# Reshaping a nanobody interface, swap by swap

The target is a calcium/calmodulin-dependent protein kinase II association-domain-containing protein from the Terrabacteria group, and the sequence shown may be just one domain of it. All structures and binding outcomes here are computed predictions, and none comes from an experiment.

Target sequence: MEGEAELWNFLERHLRSIYEGDWATYEATTHEELSLYEWFVTPHRLDGLPFHRFMVEKNWATRGRAYRLDLLEKRLQRYGDVAIFSYTLLLTVEEEAGLRHRAVNESRVAVRFPEGWKVVHVHKSPAG

Starting nanobody: EVQLVESGGGLVQAGGSLRLSCVASGITLEDHLLAWYRQPPGNERDWVATIYEDGSYFADSVKGRFTVSRDNAKNTLYLQMNSLEPEDTATYYCWDFFENIWGQGTLVTVSS

This is the structural model for those sequences.
Amino acid sequence: MEGEAELWNFLERHLRSIYEGDWATYEATTHEELSLYEWFVTPHRLDGLPFHRFMVEKNWATRGRAYRLDLLEKRLQRYGDVAIFSYTLLLTVEEEAGLRHRAVNESRVAVRFPEGWKVVHVHKSPAG
Amino acid sequence: EVQLVESGGGLVQAGGSLRLSCVASGITLEDHLLAWYRQPPGNERDWVATIYEDGSYFADSVKGRFTVSRDNAKNTLYLQMNSLEPEDTATYYCWDFFENIWGQGTLVTVSS
Repeated sequence: MEGEAELWNFLERHLRSIYEGDWATYEATTHEELSLYEWFVTPHRLDGLPFHRFMVEKNWATRGRAYRLDLLEKRLQRYGDVAIFSYTLLLTVEEEAGLRHRAVNESRVAVRFPEGWKVVHVHKSPAG
Repeated sequence: EVQLVESGGGLVQAGGSLRLSCVASGITLEDHLLAWYRQPPGNERDWVATIYEDGSYFADSVKGRFTVSRDNAKNTLYLQMNSLEPEDTATYYCWDFFENIWGQGTLVTVSS
């Protein structure tokens, strides 16, 4: 019954939890058997949440710096209880030397469980 | 400011070992995702290994021969390279994900 706007709101909450270092929200919106391809860490698939906790709490987080997320070229494909999000994520962070920009192409697959939607797979690749 | 400085490179014969060091300042290594990369002569930078709080990952070409470790008291990341082969010849760099900074590199030359 959720519409596209509600699904994009779910994804935004999930993504903001990453850059705000909010492990509780990230864990609540993610399946414990999450898989990830993160090219700058390893060419191999990362399974489970321990790596994600480390990154959310310490390395992806902006650590209180002002930031902005923009999702470009957004696409949502929904097949019943499965949603596939594709987009280019543009992160802008305020630093002492000025604004830093980082762009990454992402796809995330979410599945609806009785307790709500959860992300089950993330694939990232370089964006220019 | 955040700075990474590699050292320990040099000439070694095939089958030998070297330990590279990366000394960090302006960051606490334990809190950061850090990686080793290498750039063979005339080639692009290749990923070698990543280290973080609860684990490490290695490229298939070095798995079982290279290990990583850190000394938190010295804020230093190490790359132990064993059973070196001529194809391991490269300039080795450490990289900090959070600040997106690189060290200057240290050259490793493996002779046959």

Residues are numbered sequentially along each chain, without an antibody numbering scheme.

The starting design uses all three binding loops. In CDR1, Asp31 forms a salt bridge with target Lys58, while Leu33 rests against target Val41, Phe51 and Met55. In CDR2, Tyr52 and Glu53 lie on the target helix carrying Phe54. Binder Thr50 and Tyr57, with framework Tyr37 and Trp47, line the target loop from Phe40 to Leu46. CDR3 sets Trp95 and Phe97 against target Phe40, and Phe98 and Glu99 among a group of arginines.

Each candidate is compared with the parent sequence, the best design up to that point. Swaps always refer to binder residues.

## 1. Phe97 to Met

Swapping Phe97 to Met weakens predicted binding. The phenyl ring touches target Phe40, Met55, Asn59, Trp60 and Arg102. Methionine stays against Phe40, Met55 and Asn59 but misses Trp60 and Arg102, which suggests that reaching those residues matters. Phe97 stays.

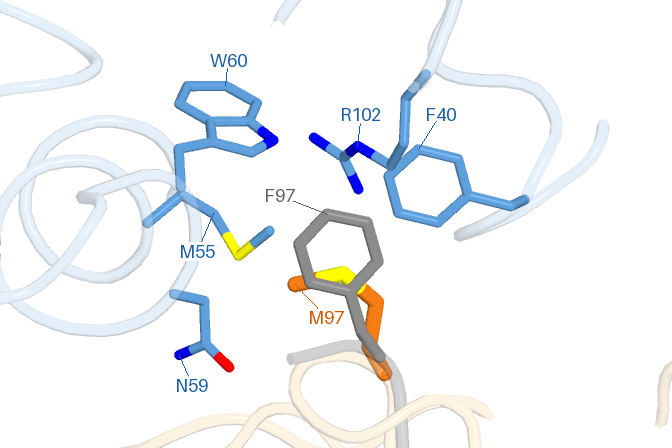
Phe97 to Met, with the old side chain in gray, the new one in orange and target Phe40, Met55, Asn59, Trp60 and Arg102 in blue. Only one of the repeated predictions is pictured each time, with dashes for its possible hydrogen bonds; the description keeps to bonds found in a majority of the models.

## 2. Asp31 to Ser and Tyr57 to Leu

With Asp31 to Ser and Tyr57 to Leu together, the candidate comes out behind in the prediction. Serine still touches target Lys58 but has no charge for the salt bridge. Leucine keeps the tyrosine's contacts with target Thr42 and Leu46. The lost charge pair is a plausible cause, though the swaps cannot be judged separately. Neither is kept.

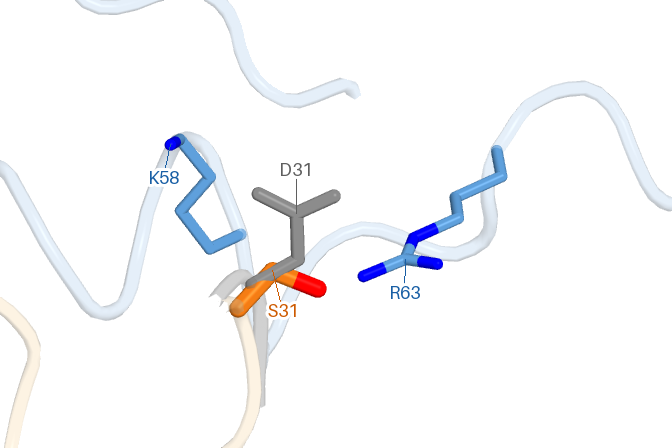
Asp31 to Ser, with target Lys58 and Arg63.

## 3. Asp31 to Gly

Computed binding goes down sharply when Asp31 changes to Gly. No reliable pose emerges, so the new contacts are unknown. Glycine has no side chain to pair with target Lys58 and may also loosen CDR1. The parent sequence stands.

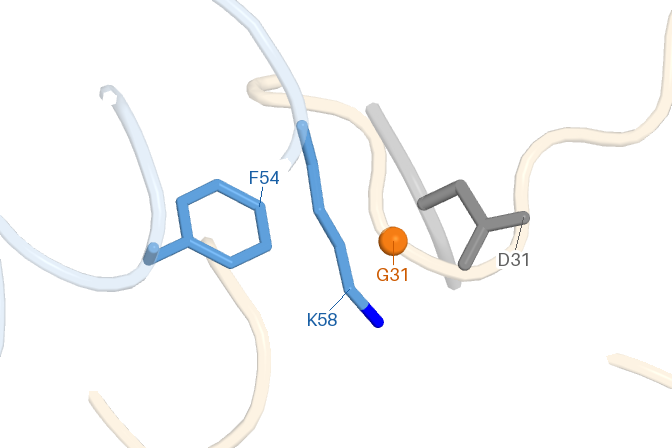
Asp31 to Gly, laid onto the earlier design's pose beside target Phe54 and Lys58.

## 4. Glu53 to Phe and Phe97 to Gln

Combining Glu53 to Phe with Phe97 to Gln is expected to reduce affinity greatly. In the parent, Glu53 lies against target Phe54 and Phe97 occupies the site around target Phe40 and Trp60. The candidate cannot be placed with confidence, leaving no contacts to show which swap is responsible. Both are dropped.

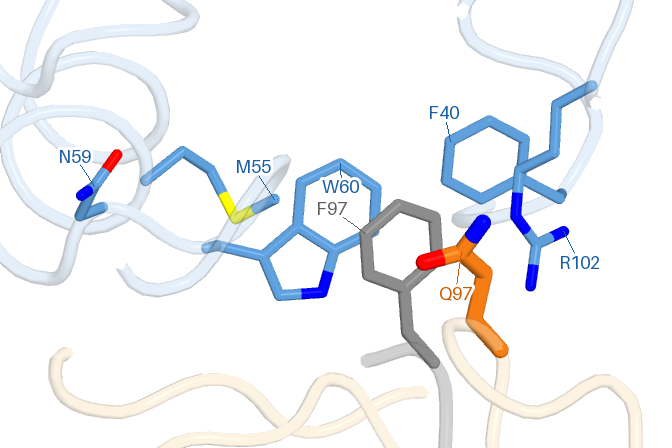
Phe97 to Gln, with target Phe40, Met55, Asn59, Trp60 and Arg102.

## 5. Glu53 to Asp and Gly55 to His

With Glu53 to Asp and Gly55 to His, the modelled interface improves. The shorter acid still lies on target Phe54, and histidine grazes target Pro50 where glycine had no lasting contact. Elsewhere, binder Leu33 gains contact with target Phe40, while binder Tyr37 loses its hydrogen bond to that residue's backbone. These shifts do not clearly explain the gain, and neither swap can claim it alone. Both enter the parent sequence.

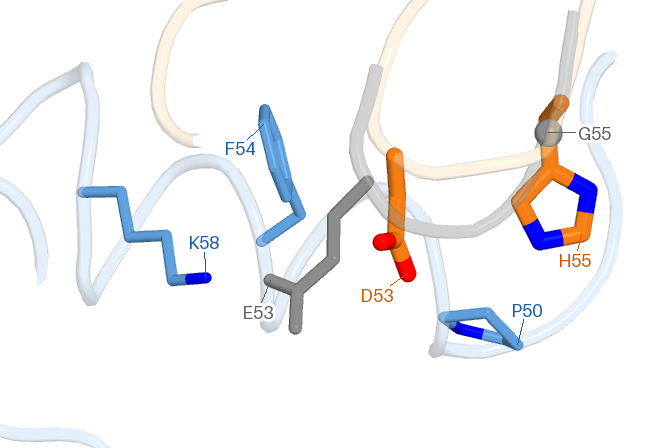
Glu53 to Asp and Gly55 to His, with target Pro50, Phe54 and Lys58.

## 6. Glu99 to Asp

Predicted binding is stronger after Glu99 is shortened to Asp. In the current parent, the backbone of Glu99 hydrogen-bonds to target Arg100, whereas aspartate only brushes that residue. The negative charge remains near a basic patch, but the contacts do not account for the improvement. Asp99 is carried forward.

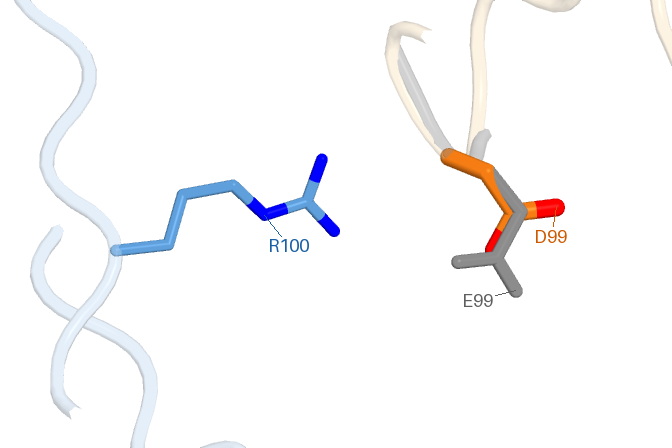
Glu99 to Asp beside target Arg100.

## 7. Leu33 to Thr

Changing Leu33 to Thr makes the modelled interface deteriorate badly. Leucine nestles among target Phe40, Phe51 and Met55. Threonine loses all of that packing and retains only the backbone hydrogen bond to target Asn59. Its short, partly polar side chain probably leaves the hydrophobic cluster unfilled. Leu33 is retained.

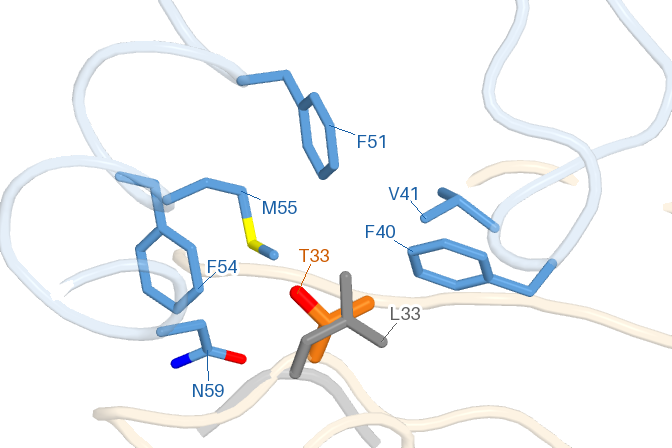
Leu33 to Thr among target Phe40, Val41, Phe51, Phe54, Met55 and Asn59.

## 8. Phe97 to Leu

The Phe97 to Leu candidate comes out behind in the prediction. Leucine touches only target Phe40, giving up Met55, Asn59, Trp60 and Arg102. As with methionine, hydrophobic character seems insufficient when the side chain fails to span the site. The swap is discarded.

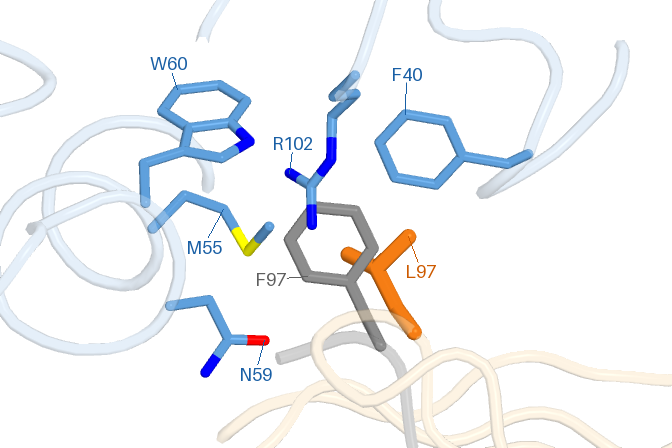
Phe97 to Leu, with target Phe40, Met55, Asn59, Trp60 and Arg102.

## 9. Tyr52 to Phe

Computed binding goes down with Tyr52 to Phe. The swap removes only a hydroxyl, and the ring still rests on target Phe51 and Phe54. Farther away, binder Phe98 loses contact with target Arg65. The local contacts do not reveal why the hydroxyl helps, and tyrosine stays.

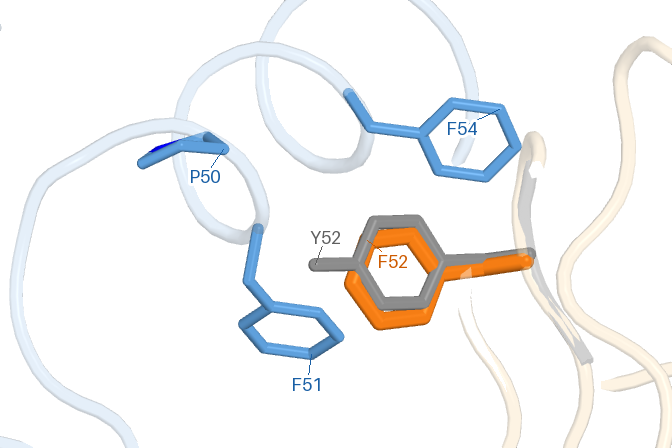
Tyr52 to Phe beside target Pro50, Phe51 and Phe54.

## 10. Phe97 to Glu

Swapping Phe97 to Glu is expected to enhance affinity. Glutamate gives up target Met55 but still lies against Phe40 and Trp60. It adds hydrogen bonds to target Asn59 and Trp60, and engages Arg102 through both a salt bridge and a backbone hydrogen bond. Next door, binder Phe98 gains packing against target Trp60 and Leu91.

A site that accepts an aromatic ring can still hold polar partners that the ring leaves unsatisfied, and the carboxylate appears to serve them here. Glu97 joins the parent sequence.

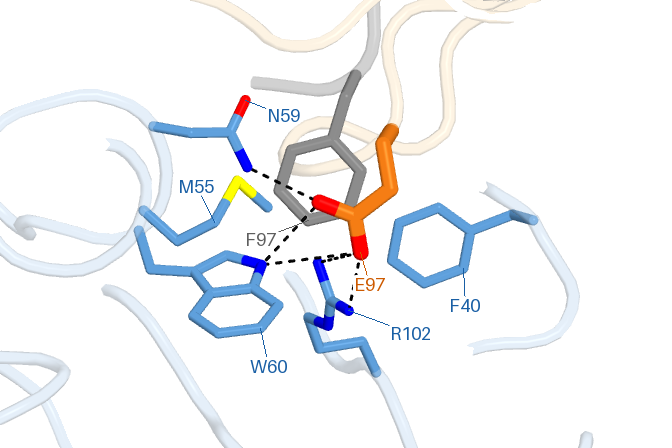
Phe97 to Glu, with target Phe40, Met55, Asn59, Trp60 and Arg102.

## 11. Trp95 to Phe

Predicted binding is much weaker for Trp95 to Phe. Tryptophan leans on target Phe40, while phenylalanine makes no stable contact with the target. The larger indole probably provides the necessary reach, so even a sparsely connected residue can matter. Trp95 remains.

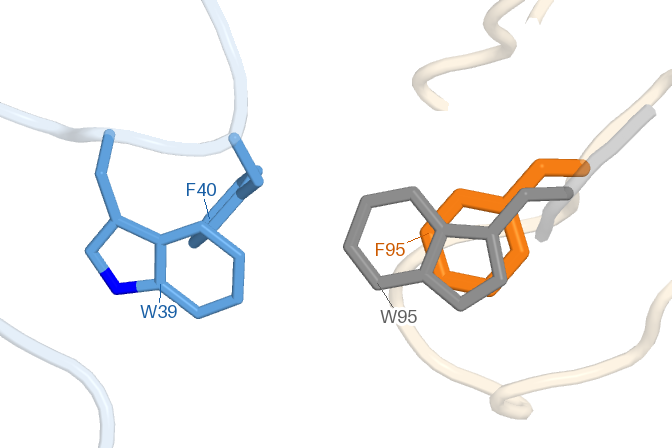
Trp95 to Phe near target Trp39 and Phe40.

## 12. Trp95 to Phe and Asp99 to Trp

Pairing Trp95 to Phe with Asp99 to Trp puts the candidate far behind in the prediction. Position 95 again loses target Phe40. Asp99 now forms a salt bridge with target Arg100 in the parent, though it sits near the like-charged target Glu95. Tryptophan trades this for packing against target Arg65, Val93, Glu95 and Arg100. That broader contact does not rescue Phe95, and its own effect is not isolated. Neither swap is adopted.

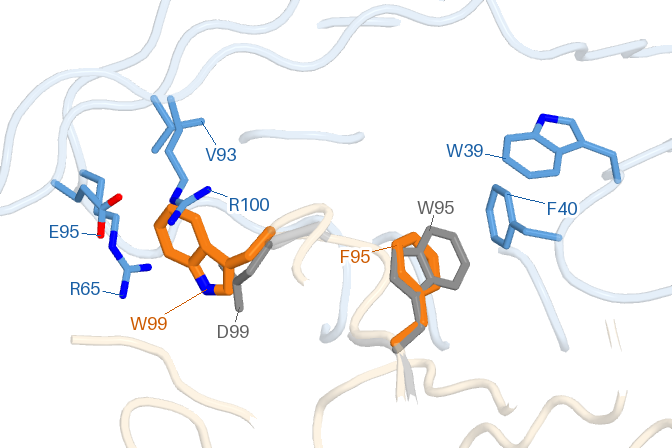
Asp99 to Trp and Trp95 to Phe, with target Trp39, Phe40, Arg65, Val93, Glu95 and Arg100.

## 13. Tyr57 to Asn

With Tyr57 to Asn, the modelled interface deteriorates. Tyrosine covers target Val41, Thr42 and Leu46, but asparagine reaches only Thr42. The smaller, polar side chain likely offers too little surface to the loop's nonpolar residues. The parent keeps Tyr57.

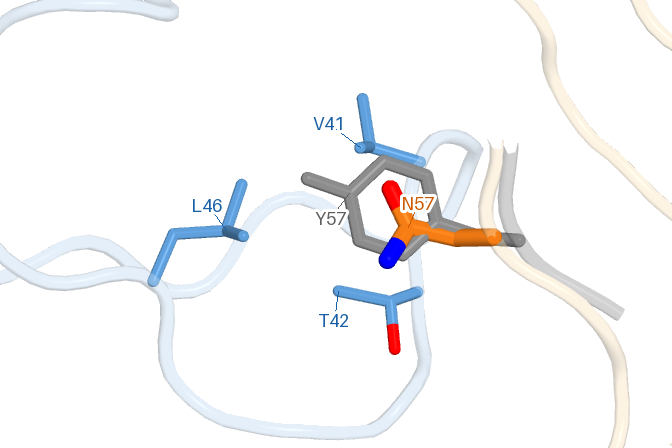
Tyr57 to Asn alongside target Val41, Thr42 and Leu46.

## 14. Glu97 to Trp

Changing Glu97 to Trp sends computed binding steeply down. The indole touches target Phe40, Met55, Asn59, Trp60 and Arg102, and the backbone hydrogen bond to Arg102 survives. The salt bridge and the hydrogen bonds to Asn59 and Trp60 disappear. Extra packing apparently cannot replace them, and the bulk may also crowd the site. Glu97 stays.

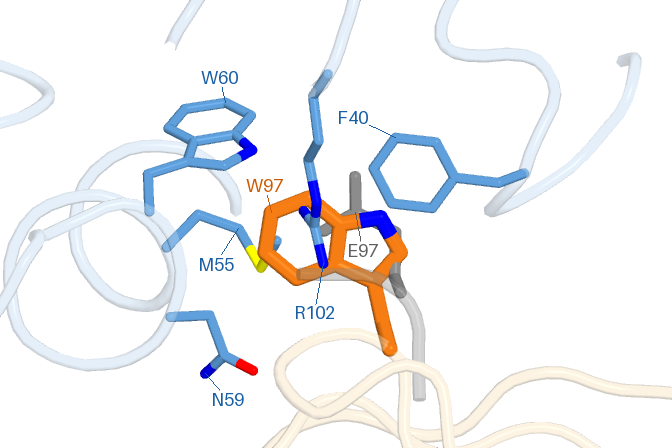
Glu97 to Trp, with target Phe40, Met55, Asn59, Trp60 and Arg102.

## 15. Tyr52 to Ser

The swap of Tyr52 to Ser is expected to reduce affinity substantially. Serine still touches target Phe54 but loses Phe51, as does binder Leu33. Set beside the milder setback with phenylalanine in an earlier parent, this suggests that the ring supports the packing around target Phe51. Serine is not adopted.

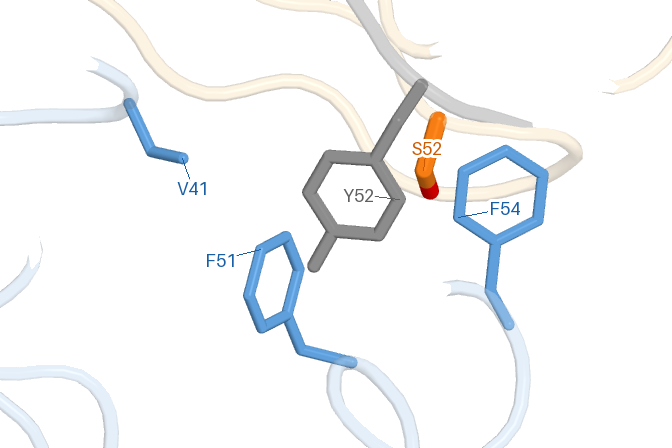
Tyr52 to Ser near target Val41, Phe51 and Phe54.

## 16. Tyr52 to Phe and Phe98 to Met

When Tyr52 to Phe accompanies Phe98 to Met, predicted binding is far weaker. Position 52 keeps its packing. Phe98 had touched target Tyr19, Asn59, Trp60, Leu91 and Arg102, with backbone hydrogen bonds to Arg100 and Arg102. Methionine meets only target Asn59 and Arg63. That loss probably contributes, but Phe52 was itself unfavorable earlier, so the blame may be shared. Both swaps are dropped.

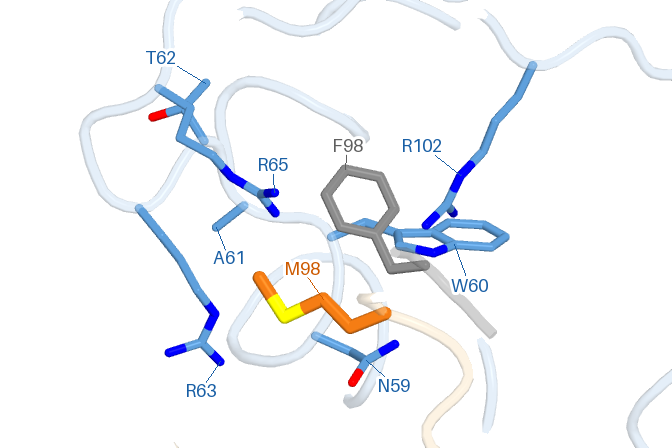
Phe98 to Met, with target residues including Asn59, Trp60, Arg63 and Arg102.

## 17. Glu97 to Asp

Shortening Glu97 to Asp makes the modelled interface deteriorate markedly. Aspartate keeps the same hydrogen bonds and salt bridge but no longer packs against target Trp60. Binder Phe98 also exchanges target Trp60 and Leu91 for Arg63 and Arg65. The shorter acid may pull CDR3 out of position to reach its partners. Glutamate is retained.

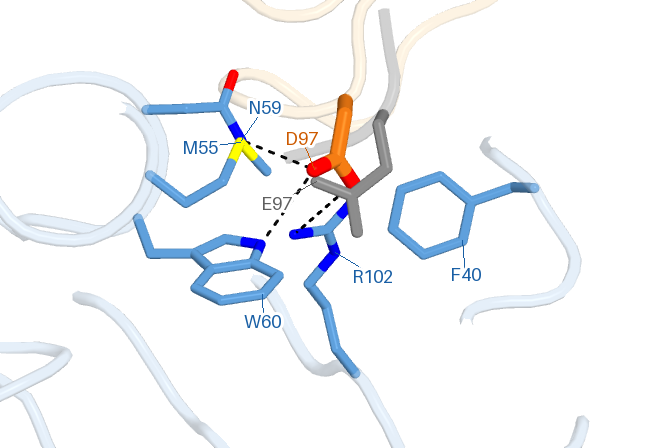
Glu97 to Asp, with target Phe40, Met55, Asn59, Trp60 and Arg102.

## 18. Asp31 to Pro

The Asp31 to Pro candidate comes out far behind in the prediction. Proline touches target Lys58 but loses the salt bridge, along with the hydrogen bond to the backbone of target Asn59. Binder Asp53 pairs with Lys58 instead, without making up the difference. Both the missing charge and proline's rigid backbone may contribute. Asp31 remains.

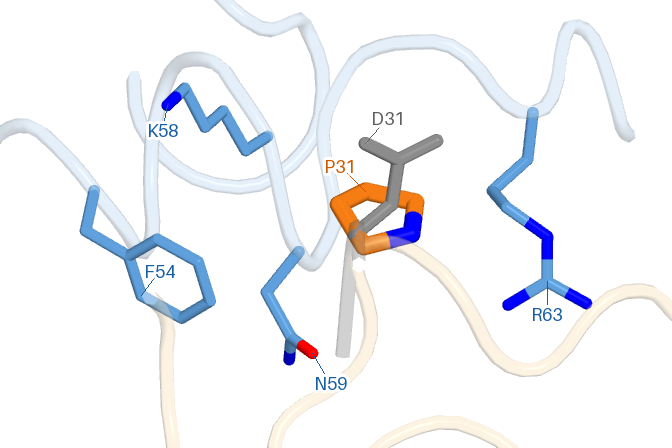
Asp31 to Pro, with target Phe54, Lys58, Asn59 and Arg63.

## The resulting design

The best design overall is candidate 10, which carries Glu53 to Asp, Gly55 to His, Phe97 to Glu and Glu99 to Asp. Its interface is modelled with confidence, and its predicted binding is much stronger than that of the starting nanobody.

Final nanobody: EVQLVESGGGLVQAGGSLRLSCVASGITLEDHLLAWYRQPPGNERDWVATIYDDHSYFADSVKGRFTVSRDNAKNTLYLQMNSLEPEDTATYYCWDEFDNIWGQGTLVTVSS

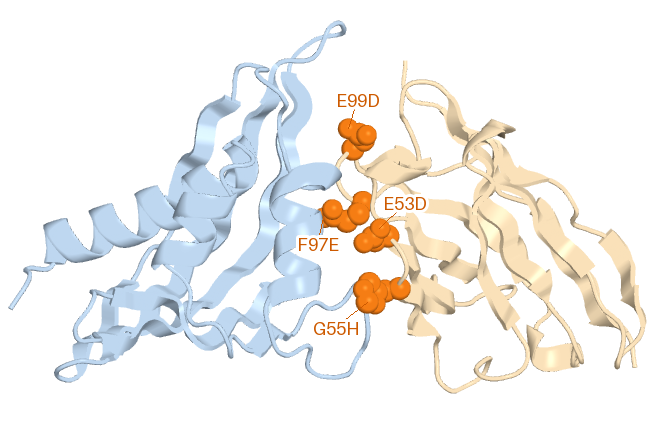
The whole final complex, with the target in pale blue, the binder in pale orange and the side chains that differ from the start as orange spheres.

## What this target wants from a binder

In CDR3, the predictions favor glutamate at position 97, apparently because it has both the length to lie against target Phe40 and Trp60 and the carboxylate to engage Asn59, Trp60 and Arg102. Around it they favor tryptophan at 95 to reach target Phe40 and aspartate at 99 beside target Arg100. Phe98 packs widely and looks worth preserving, although it is never swapped alone.

In CDR1, the predictions favor aspartate at 31 for target Lys58 and leucine at 33 for the hydrophobic cluster of Phe40, Phe51 and Met55. In CDR2, they favor tyrosine at 52 against the target's helical phenylalanines and at 57 along the target loop, which binder Trp47 and Thr50 also hold. Asp53 and His55 are supported only as a pair.

The predictions argue against shrinking the packing residues at 33, 52, 57 and 95, placing glycine or proline at 31, or giving position 97 a hydrophobic side chain or a shorter acid. Even conservative swaps need checking, since a single hydroxyl or methylene can change the computed outcome.